Target, a PadR family transcriptional regulator from Geminicoccus harenae: MSIRPGGLSWSVLMAVHKRRGNAYGVTIREEVSAQSRREPSFGAIYTTLQRLEDDGLLTSREGDPTPERGGRAKRLYELTAPGLRALQEASAGLQSQLEGFAVAGGRAG

Starting binder, a nanobody (VHH) numbered sequentially: QVQLVESGGGLVQAGGSLRLSCAASRSISSFFSMGWYRQAPGKQRELVADILNNGFINYADSVKGRFTIARDNAKNTAYLQMNSLKPEDTAVYYCNAVLVSEGVEYLWGQGTQVTVSS

The site is mostly helical, spanning target Met14, His17 and Lys18 and the stretch from Ala81 to Gln95, with Arg20, Asn22 and Thr80 in adjoining loops. All structures and binding effects here are computed, and none has been tested experimentally. Each round edits the best design so far, the incumbent.

Round 1 makes V100L/Y106T in CDR3, where Val100 rests on target Ala81 and Leu84, and Tyr106 on target Arg20. The variant is predicted to bind better and becomes the incumbent. Leu100 keeps the same partners, perhaps covering this nonpolar patch more fully. Thr106 makes no lasting contact, but binder Val98 now meets Arg20.

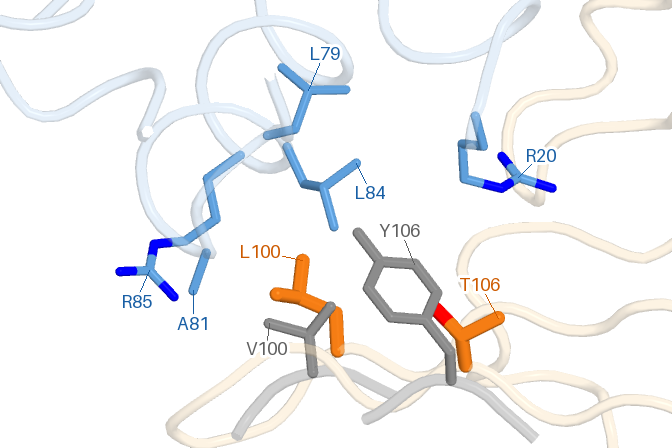
V100L/Y106T beside target Arg20, Ala81 and Leu84, with old side chains gray, new ones orange and target residues blue. Dashes in these pictures mark polar contacts in a single prediction; some don't hold up in repeat predictions, and the text doesn't count them.

Round 2, F32Q/F56S, replaces two rings: CDR1 Phe32 lies against target His17, Leu84 and Gln88, and CDR2 Phe56 against target Trp10, Met14 and Leu94. Predicted affinity falls sharply, and no reliable pose emerges. Polar side chains probably cover these largely hydrophobic surfaces poorly.

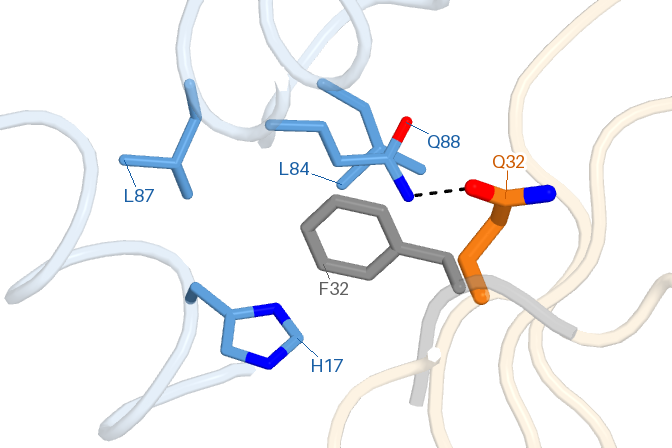
F32Q with target His17, Leu84, Leu87 and Gln88.

Round 3, F32Y/D50F, adds a hydroxyl to that CDR1 ring and replaces CDR2 Asp50, which hydrogen-bonds to target His17. The variant scores far below the incumbent and cannot be placed confidently. Phenylalanine cannot supply that bond, and the hydroxyl may also fit badly.

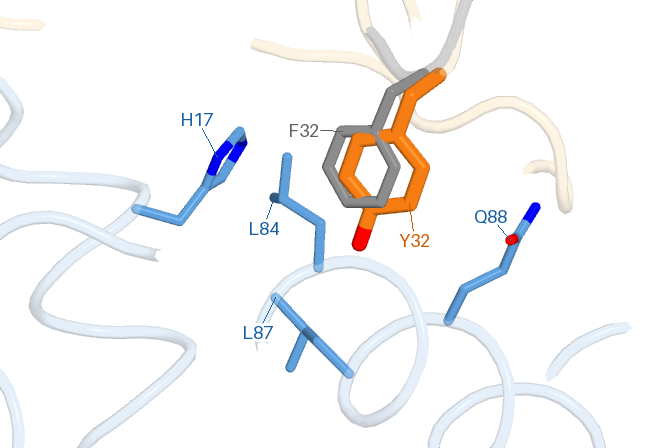
F32Y, overlaid on the incumbent's pose, with target His17, Leu84 and Gln88.

Round 4 pairs Phe32 with CDR2 Asn53, a hydrogen-bond partner of target Gln88, in F32E/N53A. The predicted effect is strongly negative. In a shifted pose, Glu32 keeps target Leu84 and hydrogen-bonds to Gln88 but loses His17, while Ala53 only grazes Gln88. Polar bonds apparently do not replace the ring's packing.

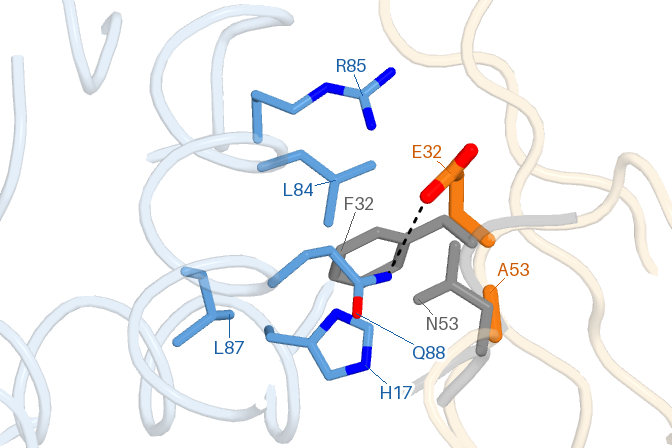
F32E/N53A with target His17, Leu84 and Gln88.

Round 5 makes D50E/Y59F/V104I. Asp50 bonds to target His17, CDR2 Tyr59 has no stable partner, and CDR3 Val104 covers target Thr80, Ala81 and Leu84. The variant is predicted to bind more weakly. Glu50 and Ile104 keep those partners and Phe59 brushes target Lys18, but the binder moves, separating its Asn58 from Lys18 and its Val98 from target Arg20. The larger side chains may displace it.

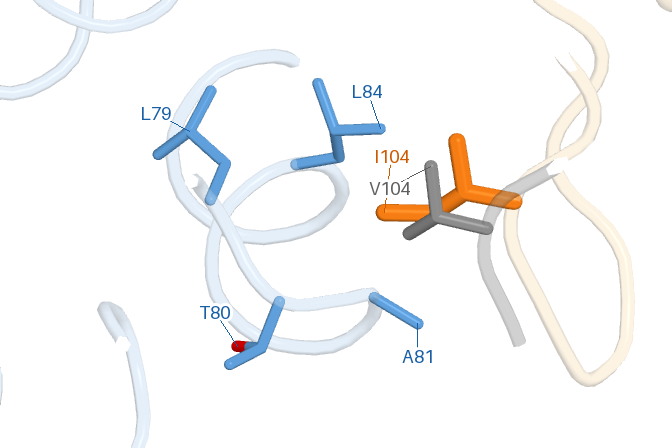
V104I with target Thr80, Ala81 and Leu84.

Round 6 is N54Q/G55R/L100F. In CDR2, Asn54 makes a backbone hydrogen bond with target Gln95 and Gly55 skims target Leu98; Leu100 sits on target Ala81 and Leu84. Predicted affinity falls. The pose shifts, and Phe100 adds target Arg85, but Gln54 loses its bond, Arg55 contributes little and binder Val98 leaves target Arg20. The losses seem to outweigh the added packing.

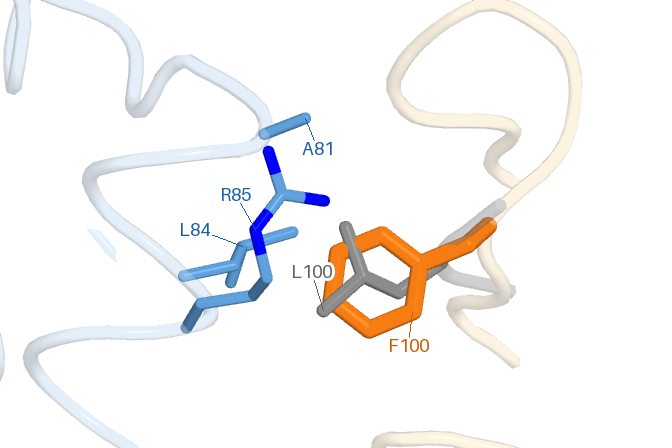
L100F with target Ala81, Leu84 and Arg85.

Round 7, F56E/L100D, puts acids where Phe56 meets target Trp10, Met14 and Leu94, and Leu100 meets target Ala81 and Leu84. Predicted binding is much worse, with no dependable pose. Burying charges against nonpolar patches is probably costly.

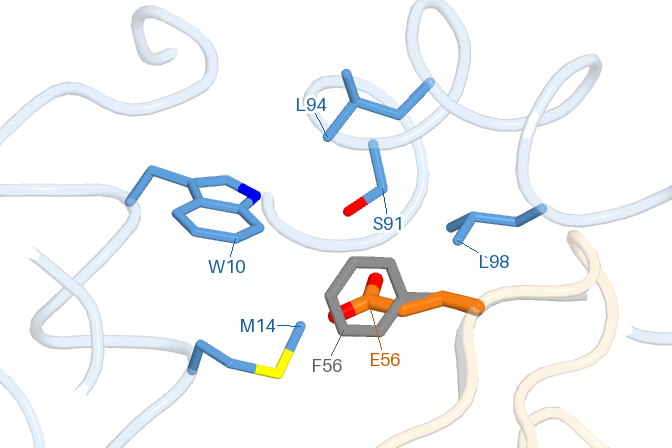
F56E, overlaid on the incumbent's pose, with target Trp10, Met14 and Leu94.

Round 8, F32V/N54H/N58Y, changes the ring on target His17, Leu84 and Gln88, the residue bonded to target Gln95, and CDR2 Asn58, which leans on target Lys18. It scores far below the incumbent, and its placement is uncertain. Valine may be too small to replace the ring, though the other edits could contribute.

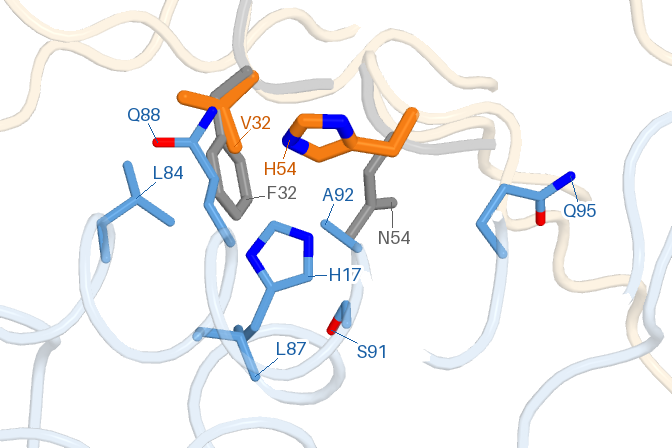
N54H and F32V with target His17, Leu84, Gln88 and Gln95.

Round 9 makes S33M/F56P/N96A. CDR1 Ser33 lightly touches target His17 and Arg20, Phe56 covers the patch around target Met14, and CDR3 Asn96 hydrogen-bonds to Arg20. Predicted affinity drops steeply, leaving no credible pose. Proline removes the aromatic surface and may distort CDR2, while alanine cannot make the bond.

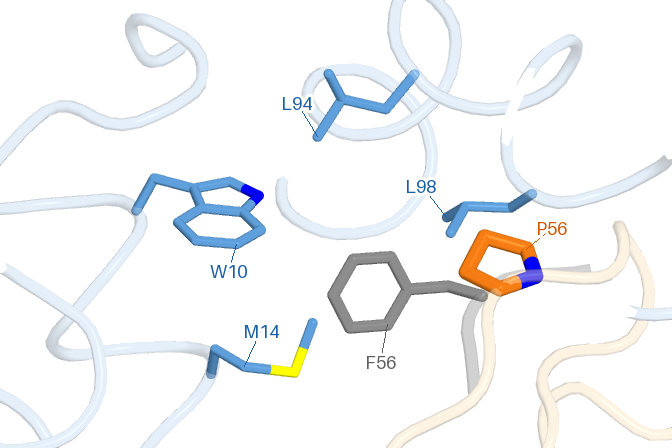
F56P, overlaid on the incumbent's pose, with target Trp10, Met14 and Leu94.

Round 10, F32W/S33L, enlarges both CDR1 residues adjoining target His17. The variant is predicted to bind far more weakly and finds no settled position. Crowding is plausible, suggesting that hydrophobicity alone is insufficient here.

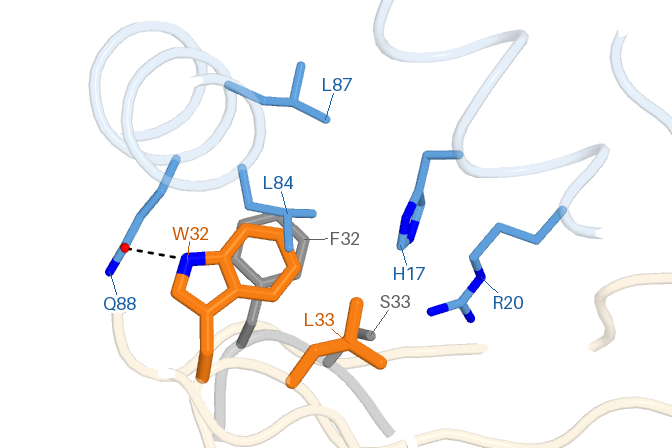
F32W/S33L with target His17, Arg20, Leu84 and Gln88.

Round 11 is I57T/N58I in CDR2, where Ile57 has no persistent contact and Asn58 lies on target Lys18. Predicted affinity is essentially unchanged, so the incumbent stays. Thr57 remains unengaged, while Ile58 keeps Lys18 and adds target Met14. As the pose shifts, binder Asn54 bonds to target Ser91 but binder Val98 loses target Arg20, so gains and losses may cancel.

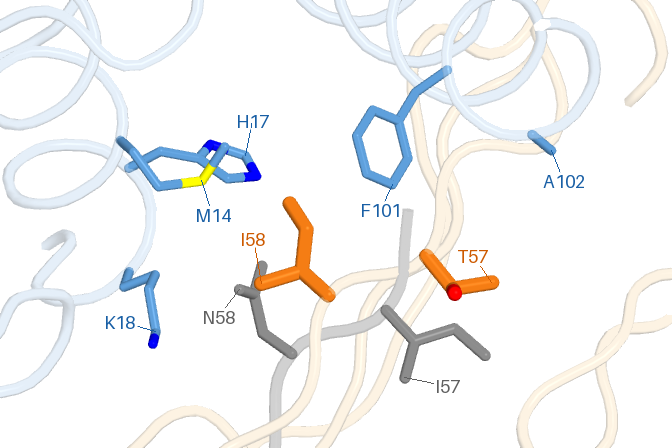
N58I and I57T with target Met14, His17 and Lys18.

Round 12, D50S/N53D/Y59R, alters the hydrogen-bond partners of target His17 and Gln88, along with the unengaged Tyr59. A large negative effect is predicted, and the pose is unresolved. Serine may be too short to reach His17, but three simultaneous charge changes obscure the cause.

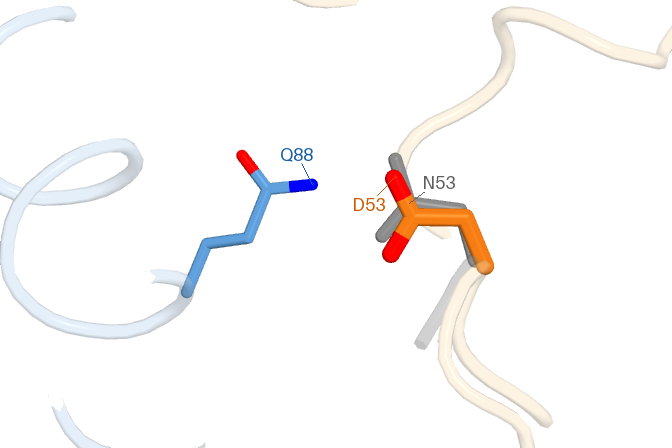
N53D, overlaid on the incumbent's pose, with target Gln88.

Round 13 makes S33D/N58S/Y59F, with Ser33 near target His17 and Arg20, Asn58 on target Lys18 and Tyr59 free. The variant scores far below the incumbent. Asp33 gains a hydrogen bond to His17 and a salt bridge with Arg20, yet the binder shifts, Ser58 scarcely reaches Lys18, Phe59 stays free and binder Val98 loses Arg20. These contacts do not readily explain so large a fall.

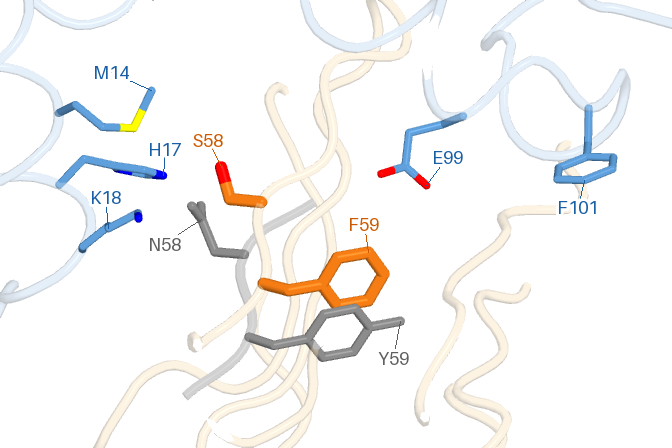
N58S/Y59F with target Met14, His17 and Lys18.

Round 14, S33Q/V104Y, enlarges the serine beside target His17 and Arg20 and the valine on target Thr80, Ala81 and Leu84. Predicted binding is far worse, without a trustworthy pose. Either position may lack room for the extra bulk.

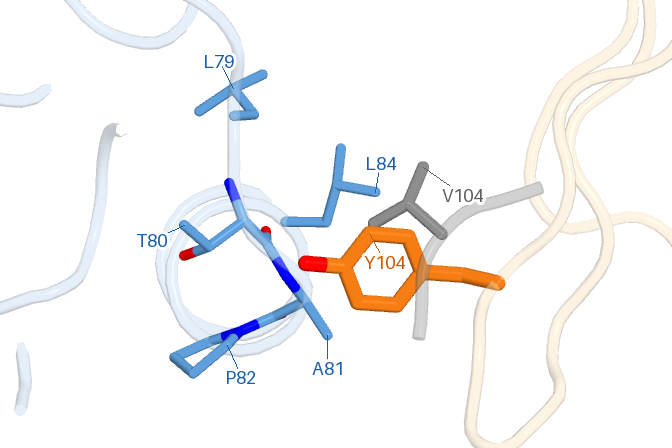
V104Y, overlaid on the incumbent's pose, with target Thr80, Ala81 and Leu84.

Round 15 makes L52W/N53Q/E102R. CDR2 Leu52 only grazes target His17, Asn53 bonds to target Gln88, and CDR3 Glu102 has no regular partner. Predicted affinity rises sharply, and this variant becomes the incumbent. Trp52 lies against target Met14, His17, Leu87 and Ser91, whereas Gln53 merely brushes Gln88 and Arg102 remains free. The pose shifts, and binder Thr106 replaces binder Tyr37 and Asn96 in hydrogen-bonding to target Arg20. The indole filling an underused space between helices is the likeliest explanation, although L52W is not tested alone.

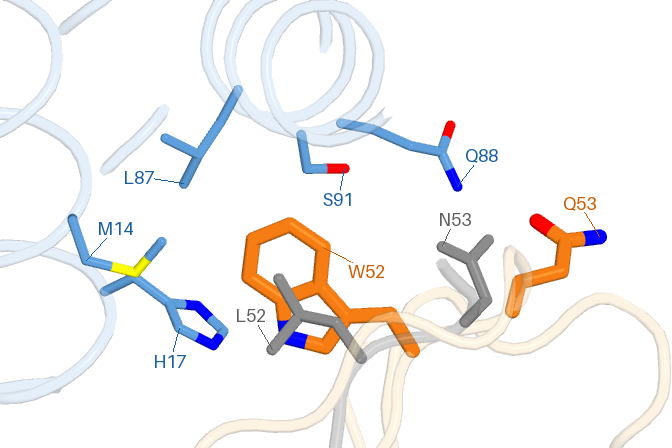
L52W/N53Q with target Met14, His17, Leu87, Gln88 and Ser91.

Round 16, F32K/S33N/D50G, changes the residues around target His17: Phe32 rests on it, Ser33 skims it and Asp50 bonds to it. The variant is predicted to bind much worse than the new incumbent and has no well-defined pose. Losing the ring and the carboxylate together probably leaves His17 poorly held.

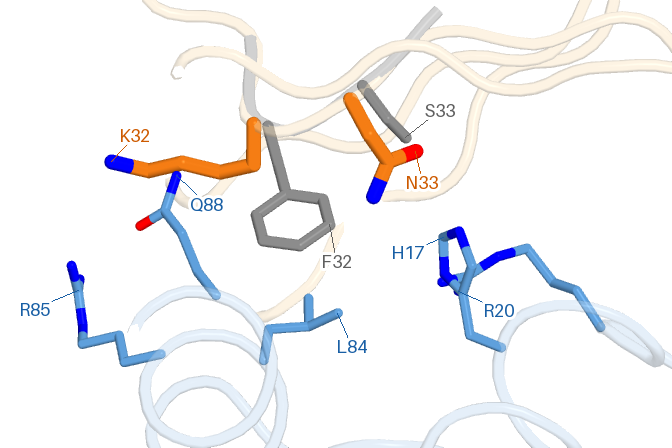
F32K/S33N, overlaid on the incumbent's pose, with target His17, Arg20, Leu84 and Gln88.

The best design comes from round 15 and carries L52W/N53Q/V100L/E102R/Y106T. It has a confidently modeled interface and is predicted to bind far better than the starting nanobody.

Its sequence: QVQLVESGGGLVQAGGSLRLSCAASRSISSFFSMGWYRQAPGKQRELVADIWQNGFINYADSVKGRFTIARDNAKNTAYLQMNSLKPEDTAVYYCNAVLLSRGVETLWGQGTQVTVSS

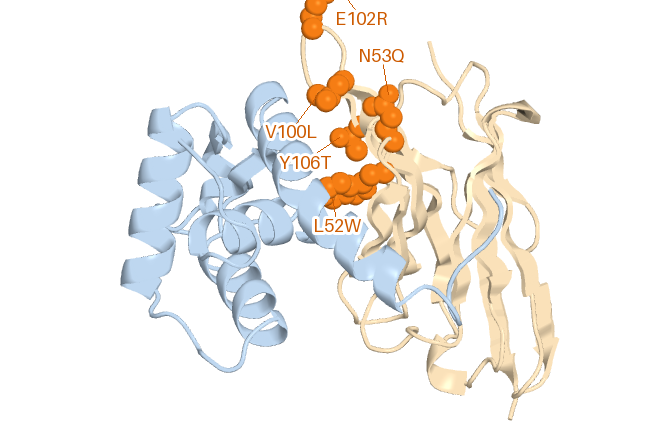
The final complex, with the target pale blue, the binder pale orange and side chains that differ from the start as orange spheres.

The predictions favor aromatic cover of the target's helices: binder Phe32 on His17, Leu84 and Gln88, Trp52 on Met14, His17, Leu87 and Ser91, and Phe56 on Met14 and Ser91. The target patch around Ala81 and Leu84 suits aliphatic side chains, with leucine at binder position 100 and valine at 104. Polar support comes from binder Asp50 at target His17, Asn54 at target Gln88, Thr106 at target Arg20, and framework Tyr37 and Gln44 at the target's His17–Lys18 backbone and Asn22, respectively. Binder position 58 appears to accept asparagine or isoleucine against target Lys18.

The predictions disfavor replacing binder Phe32, Asp50 or Phe56, enlarging Ser33 or Val104, and putting charge on the nonpolar patches. Because every round combines edits, these preferences are inferred from recurring patterns rather than isolated effects.